# Antibody Fv edits against an AraC family transcriptional regulator

Target, an AraC family transcriptional regulator from Enterobacteriaceae (possibly a single domain): MSHQAIIQTLIEWIDEHIDQPLNIDVVAAKSGYSKWYLQRMFRAVMHQTLGDYIRQRRLLLAAEALRTTRRPIFDIAMDLGYVSQQTFSRVFRREFDRTPSDYRHNPSSMQATSY

Starting Fv: VH: QVQLQQSDAELVKPGASVKISCKASGYTFSGNYMHWVKQKPEQGLEWIGYIIMSLDFTKYNEKFKGKATLTADKSSSTAYMQLNSLTSEDSAVYFCKMTPGDYWGQGTTLTVSS VL: DIVMTQSQKFMSTSLGNRVSVTCKASQNVDNNLAWFQQKPGQSPKTLIYSASNRASGVPDRFTGSGSGTDFTLTINNVQSEDLAEYFCQQEDNYPWTFGGGTKLEIK

All structures and binding effects are computed, not measured. Numbering is sequential within each chain; H: and L: mark the heavy and light chains, and unprefixed residues are the target's.

## H:F29W + H:D102H

In CDR-H1, H:F29 rests against I11, D15 and R57, while H:D102 in CDR-H3 meets H47. For this candidate, the predicted strength of binding persists, and the starting design remains the parent.

H:W29 retains only I11, and H:H102 still meets H47. H:T28 gains a hydrogen bond to E12, possibly offsetting contacts lost by H:Y27 and H:G31.

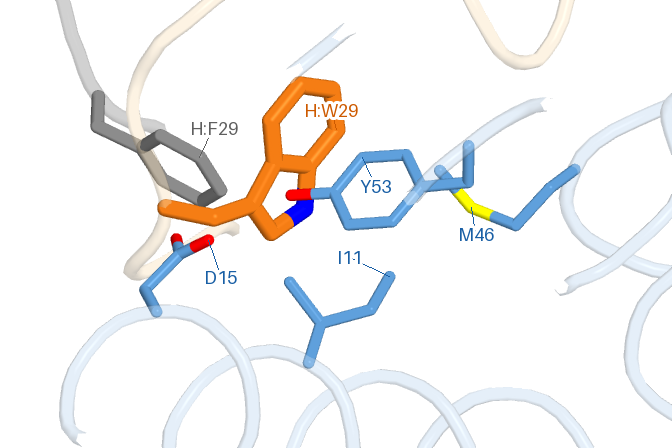
H:F29W near I11, D15, M46 and Y53, with the old binder overlaid on the new pose (old side chain gray, new orange, target blue). Only one of the repeated predictions is pictured each time, with dashes for its possible hydrogen bonds; the text follows the consensus of the predictions, so the two can differ.

## H:Y50F + H:Y103L

H:Y50 in CDR-H2 hydrogen-bonds to the E95 backbone, and H:Y103 in CDR-H3 to Q4. Placed in the parent, these edits leave predicted binding about where it was, and neither is kept.

Both bonds disappear with the hydroxyls. H:K59 takes over the E95 backbone, which may compensate.

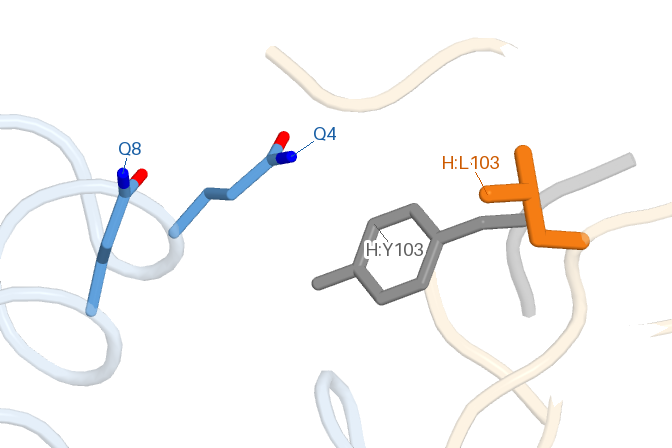
H:Y103L near Q4 and Q8.

## H:Y27W + H:N32H + H:I52G + L:D92L

H:Y27 lies along Q8, I11 and E12 and hydrogen-bonds to D15. H:N32 bonds to R57, H:I52 contacts L60, and L:D92 has no regular partner. Predicted affinity turns out far lower, so the parent stands.

No reliable pose emerges. Removing the isoleucine from L60 plausibly costs hydrophobic contact, but no edit is isolated.

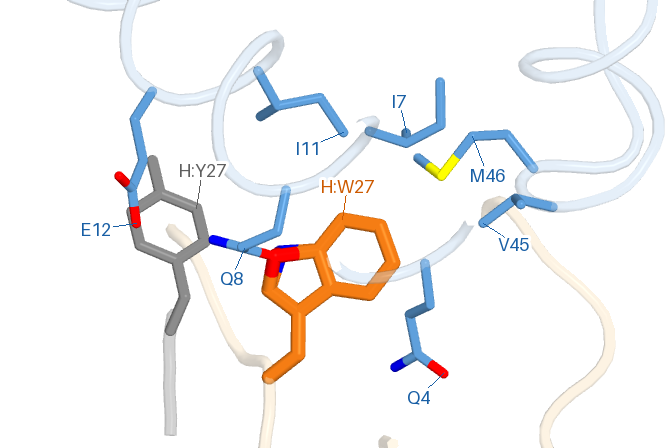
H:Y27W near Q8, I11 and E12.

## H:S54Y + H:F57V + H:T58A

Within CDR-H2, H:S54 grazes R67, H:F57 leans on F96, and the H:T58 backbone bonds to S109. This candidate is predicted to bind far more loosely and is dropped.

Its placement is uncertain, so contacts offer no explanation. Tyrosine might crowd R67, or valine might cover F96 poorly.

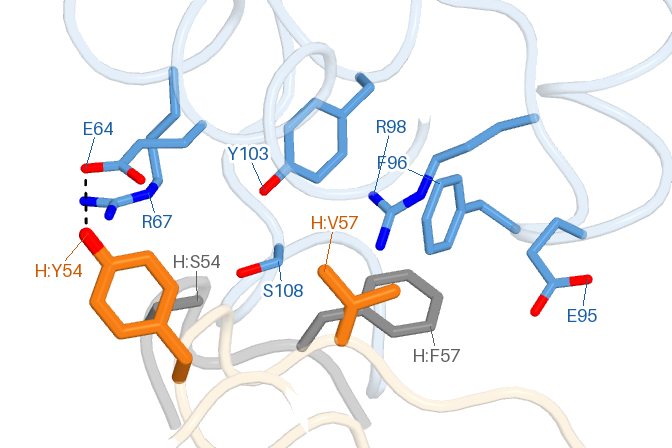
H:F57V and H:S54Y near E64, R67, F96 and Y103.

## H:G31M + H:F57I

H:G31 bonds to R57 through its backbone, and H:F57 contacts F96. With these edits, the modelled association seems to improve, and the candidate becomes the parent.

H:M31 reaches L60, L61 and E64, while H:I57 touches both F96 and Y103. H:Y33 gains L60, H:I52 gains F96, and the H:L55 backbone bonds to Y103. Better coverage of this hydrophobic patch is the likely reason, though the credit cannot be divided.

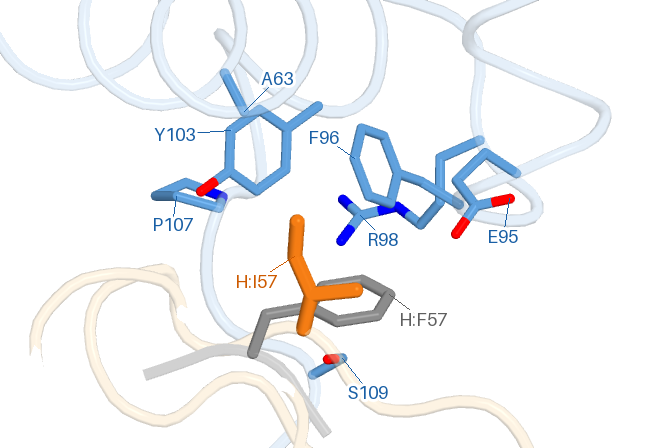
H:F57I near F96, R98 and Y103.

## H:D56G + H:T58F

In this parent, H:D56 forms a salt bridge with R67, touches M110 and bonds to S109, as does H:T58. For the candidate, predicted binding strength shrinks, and the parent is retained.

H:G56 only brushes R67 and M110, while H:F58 settles against M110. That nonpolar contact apparently fails to replace the lost polar network.

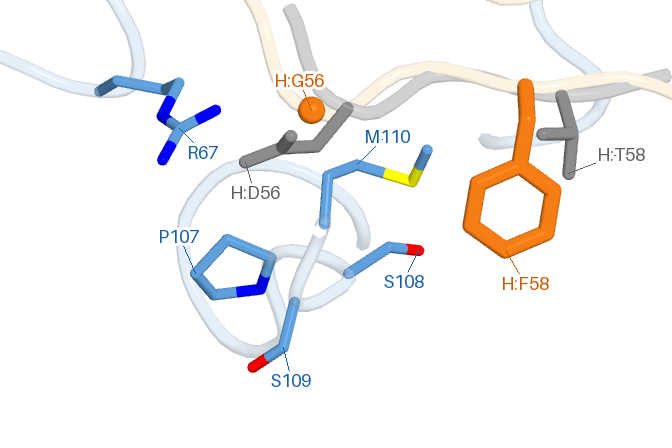
H:D56G and H:T58F near R67, S109 and M110.

## H:S30Y + H:P100E + H:Y103P

H:S30 skims R57, H:P100 sits against M46 and Y53, and H:Y103 bonds to Q4. These edits shift predicted binding very unfavorably and are discarded.

No dependable pose is found. Glutamate may suit the largely nonpolar M46 and Y53 poorly, and proline at H:103 could distort CDR-H3.

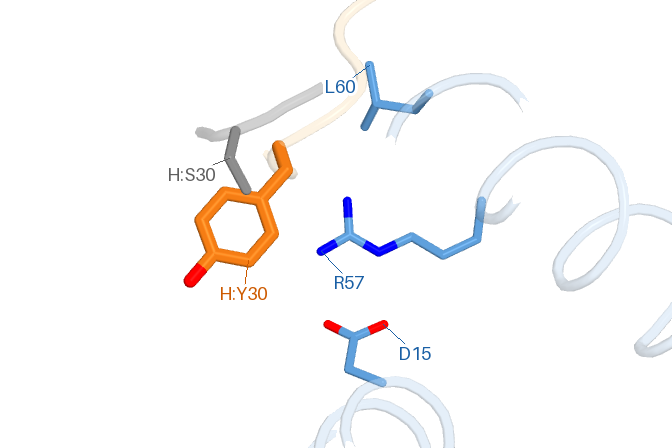
H:S30Y near D15, R57 and L60.

## H:D56S + L:S56G + L:N93S

H:D56 engages R67, S109 and M110, L:S56 in CDR-L2 touches A44, and L:N93 in CDR-L3 grazes R94. Computed affinity turns out lower, leaving the parent in place.

The Fv adopts another pose, in which none of the new residues holds a contact. Serine, like glycine, lacks the carboxylate that may anchor CDR-H2, although the light-chain edits could contribute.

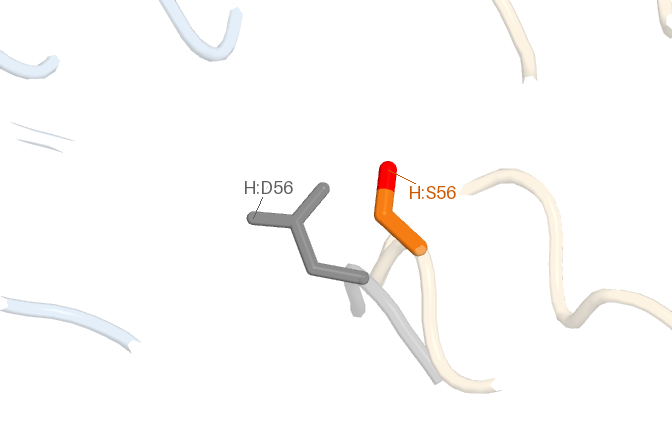
H:D56S with the old binder overlaid on the new pose, and no target residue close enough to draw.

## H:M53P + L:Y49N + L:A55Y

H:M53 has no lasting target contact. Framework residue L:Y49 lies against R43 and H47 and bonds to the R43 backbone, while L:A55 touches H47. This candidate is predicted to bind more tightly and becomes the parent.

L:N49 bonds to the H47 backbone, L:Y55 rests on H47, and L:N53 gains R43. The smaller amide may let CDR-L2 fit more closely. H:P53 makes no contact but could stiffen CDR-H2.

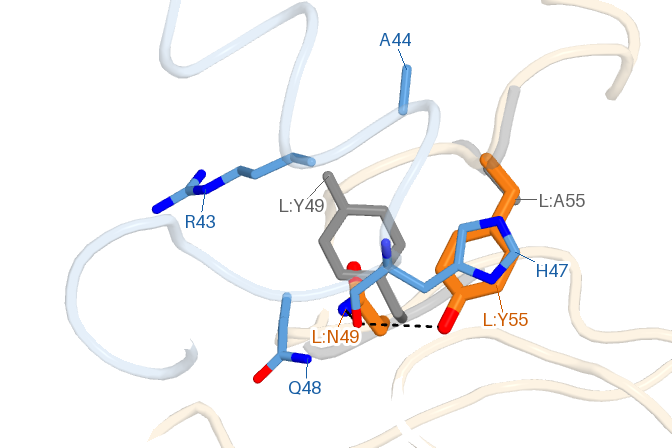
L:Y49N and L:A55Y near R43, A44 and H47.

## H:M31G + H:L55I + L:N49Y + L:Y55A

H:M31 touches L60 and bonds to R57 through its backbone. H:L55 covers L60, A63 and E64, and both L:N49 and L:Y55 meet H47. With these edits, the modelled association seems to deteriorate, so none is kept.

H:I55 trades L60 for F96, and H:G31 and H:Y33 also lose L60. L:A55 still meets H47, while L:Y49 displaces L:N53 from R43. Uncovering L60 is one plausible cost.

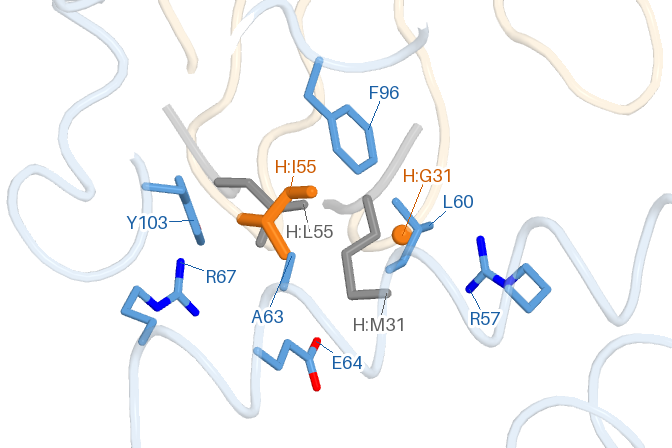
H:L55I and H:M31G near R57, L60, A63 and F96.

## H:T28I + H:M31G + H:T58A + L:Y55A

H:T28 has no regular partner, H:M31 engages R57 and L60, H:T58 bonds to S109, and L:Y55 contacts H47. Predicted binding strength grows, and this candidate becomes the parent.

The new residues touch the target lightly at most. Instead, hydrogen bonds form from H:D56 to S109, H:G101 to M46 and H:Y103 to Q4, suggesting that the loops settle better. Both reversions also appeared in the previous candidate, which points to H:L55I or L:N49Y as its possible liability.

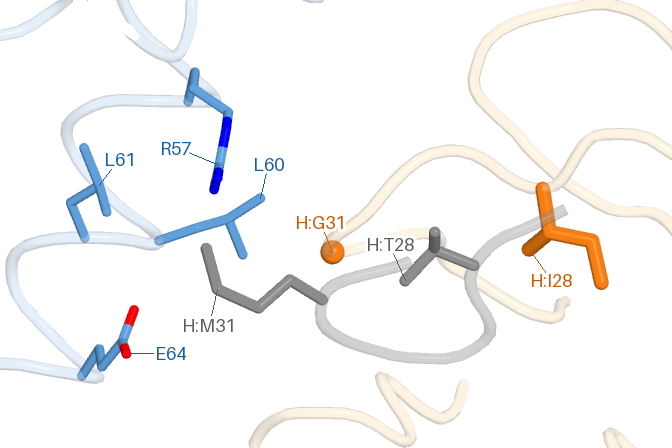
H:M31G and H:T28I near R57, L60, L61 and E64.

## H:G31I + H:Y33F + H:Y50S

H:G31 skims L60. H:Y33 contacts Q56, L60 and E95 and bonds to E95, whose backbone also binds H:Y50. These edits shift predicted binding sharply for the worse, and the parent stays.

The pose is unresolved. The H:Y50 hydroxyl seemed dispensable earlier, so suspicion falls on losing its ring, losing the H:Y33 hydroxyl, or adding a branched residue at H:31.

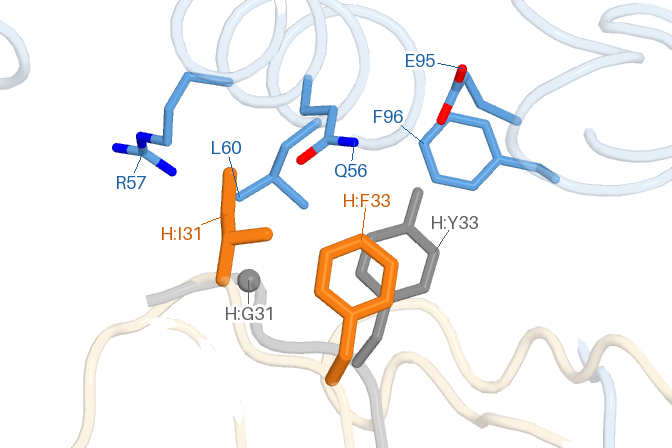
H:Y33F and H:G31I near Q56, L60 and E95.

## H:Y27N + H:A58L + H:K59W + L:N93W

H:Y27 contacts Q8, H:A58 brushes S109, and L:N93 brushes R94. H:K59 pairs with D97 and bonds to the R94 backbone. Predicted affinity turns out much lower, and the edits are rejected.

No trustworthy pose results. Tryptophan cannot form the D97 salt bridge, and the added bulk may crowd this edge.

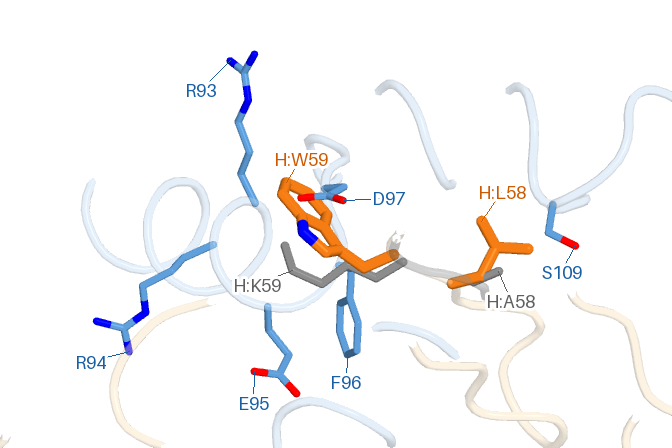
H:K59W and H:A58L near R94, D97 and S109, with the candidate overlaid on the parent's pose.

## H:Y27D + H:I57W + H:K59Q + H:P100W

H:Y27 meets Q8, H:I57 meets F96 and Y103, H:K59 pairs with D97, and H:P100 rests on M46 and Y53. This candidate is predicted to bind far more loosely than the parent, which is retained.

Both tryptophans spread further, H:W57 to R98, S108 and S109, and H:W100 to Q48, Q56 and R57. However, Q8 and the salt bridge are lost, as are backbone bonds from H:L55 and H:D56. Extra bulk apparently cannot replace these specific interactions.

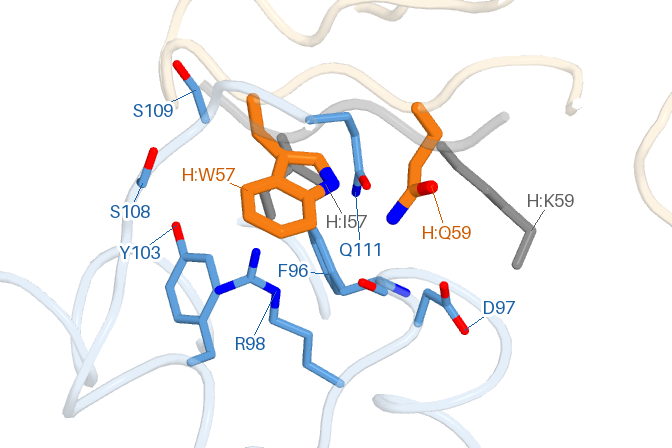
H:I57W and H:K59Q near F96, D97, Y103 and S109.

## H:D56A + H:I57V + L:S56R

H:D56 bonds to S108 and S109, H:I57 spans F96 and Y103, and L:S56 shares a backbone bond with A44. The modelled association seems to deteriorate greatly, and the parent is unchanged.

H:A56 loses its hydrogen bonds, H:V57 loses F96, and L:R56 bonds to Q4 instead of A44. H:L55 also releases R67 and Y103, suggesting a broadly loosened CDR-H2.

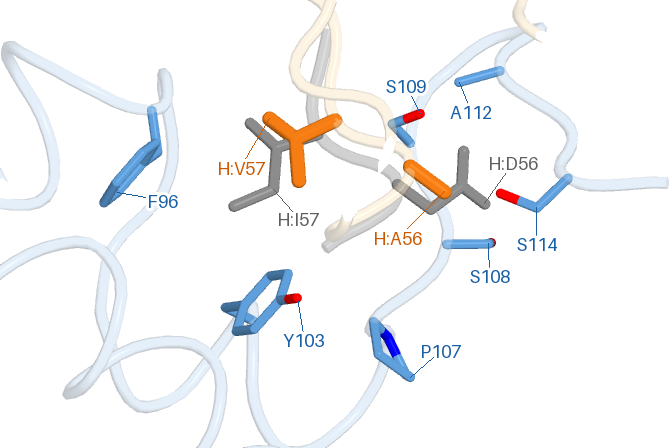
H:D56A and H:I57V near F96, Y103, S108 and S109.

## H:G101T + L:N49H + L:Y94H

H:G101 shares a backbone bond with M46. L:N49 now bonds to the R43 backbone and touches H47, while L:Y94 in CDR-L3 bonds to E95. Predicted binding strength shrinks markedly, and the edits are not kept.

H:T101 touches M46 without the backbone bond, and L:H94 loses E95. L:H49 preserves its bond, but L:N53 leaves R43. The missing hydrogen bonds are likely contributors.

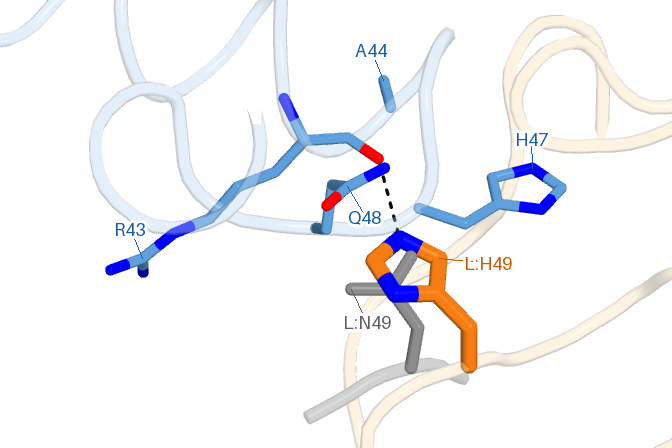
L:N49H near R43, A44 and H47.

## Final design

The best design is the H:T28I + H:M31G + H:T58A + L:Y55A candidate, predicted to bind far better than the start, with a confidently modelled interface. Its net edits are H:T28I + H:M53P + H:F57I + H:T58A + L:Y49N.

Final Fv: VH: QVQLQQSDAELVKPGASVKISCKASGYIFSGNYMHWVKQKPEQGLEWIGYIIPSLDIAKYNEKFKGKATLTADKSSSTAYMQLNSLTSEDSAVYFCKMTPGDYWGQGTTLTVSS VL: DIVMTQSQKFMSTSLGNRVSVTCKASQNVDNNLAWFQQKPGQSPKTLINSASNRASGVPDRFTGSGSGTDFTLTINNVQSEDLAEYFCQQEDNYPWTFGGGTKLEIK

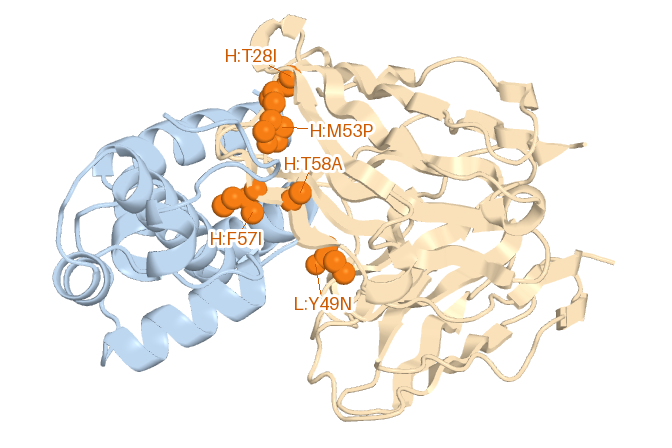
The final complex, with the target pale blue, the binder pale orange, and side chains differing from the start as orange spheres.

## What the target wants

The predictions favor medium aliphatic side chains at H:52, H:55 and H:57 over L60, A63, F96 and Y103. Around that patch they favor aspartate at H:56 for the S108–S109 loop, lysine at H:59 for D97, and tyrosines at H:33 and L:94 for E95. Proline and glycine at H:100 and H:101 suit M46, and asparagine at L:49 suits R43 and H47.

Since edits always came together, each preference is an inference. The predictions argue against replacing H:D56 or H:K59, shortening H:57 to valine, or gaining bulk at the expense of hydrogen bonds and salt bridges.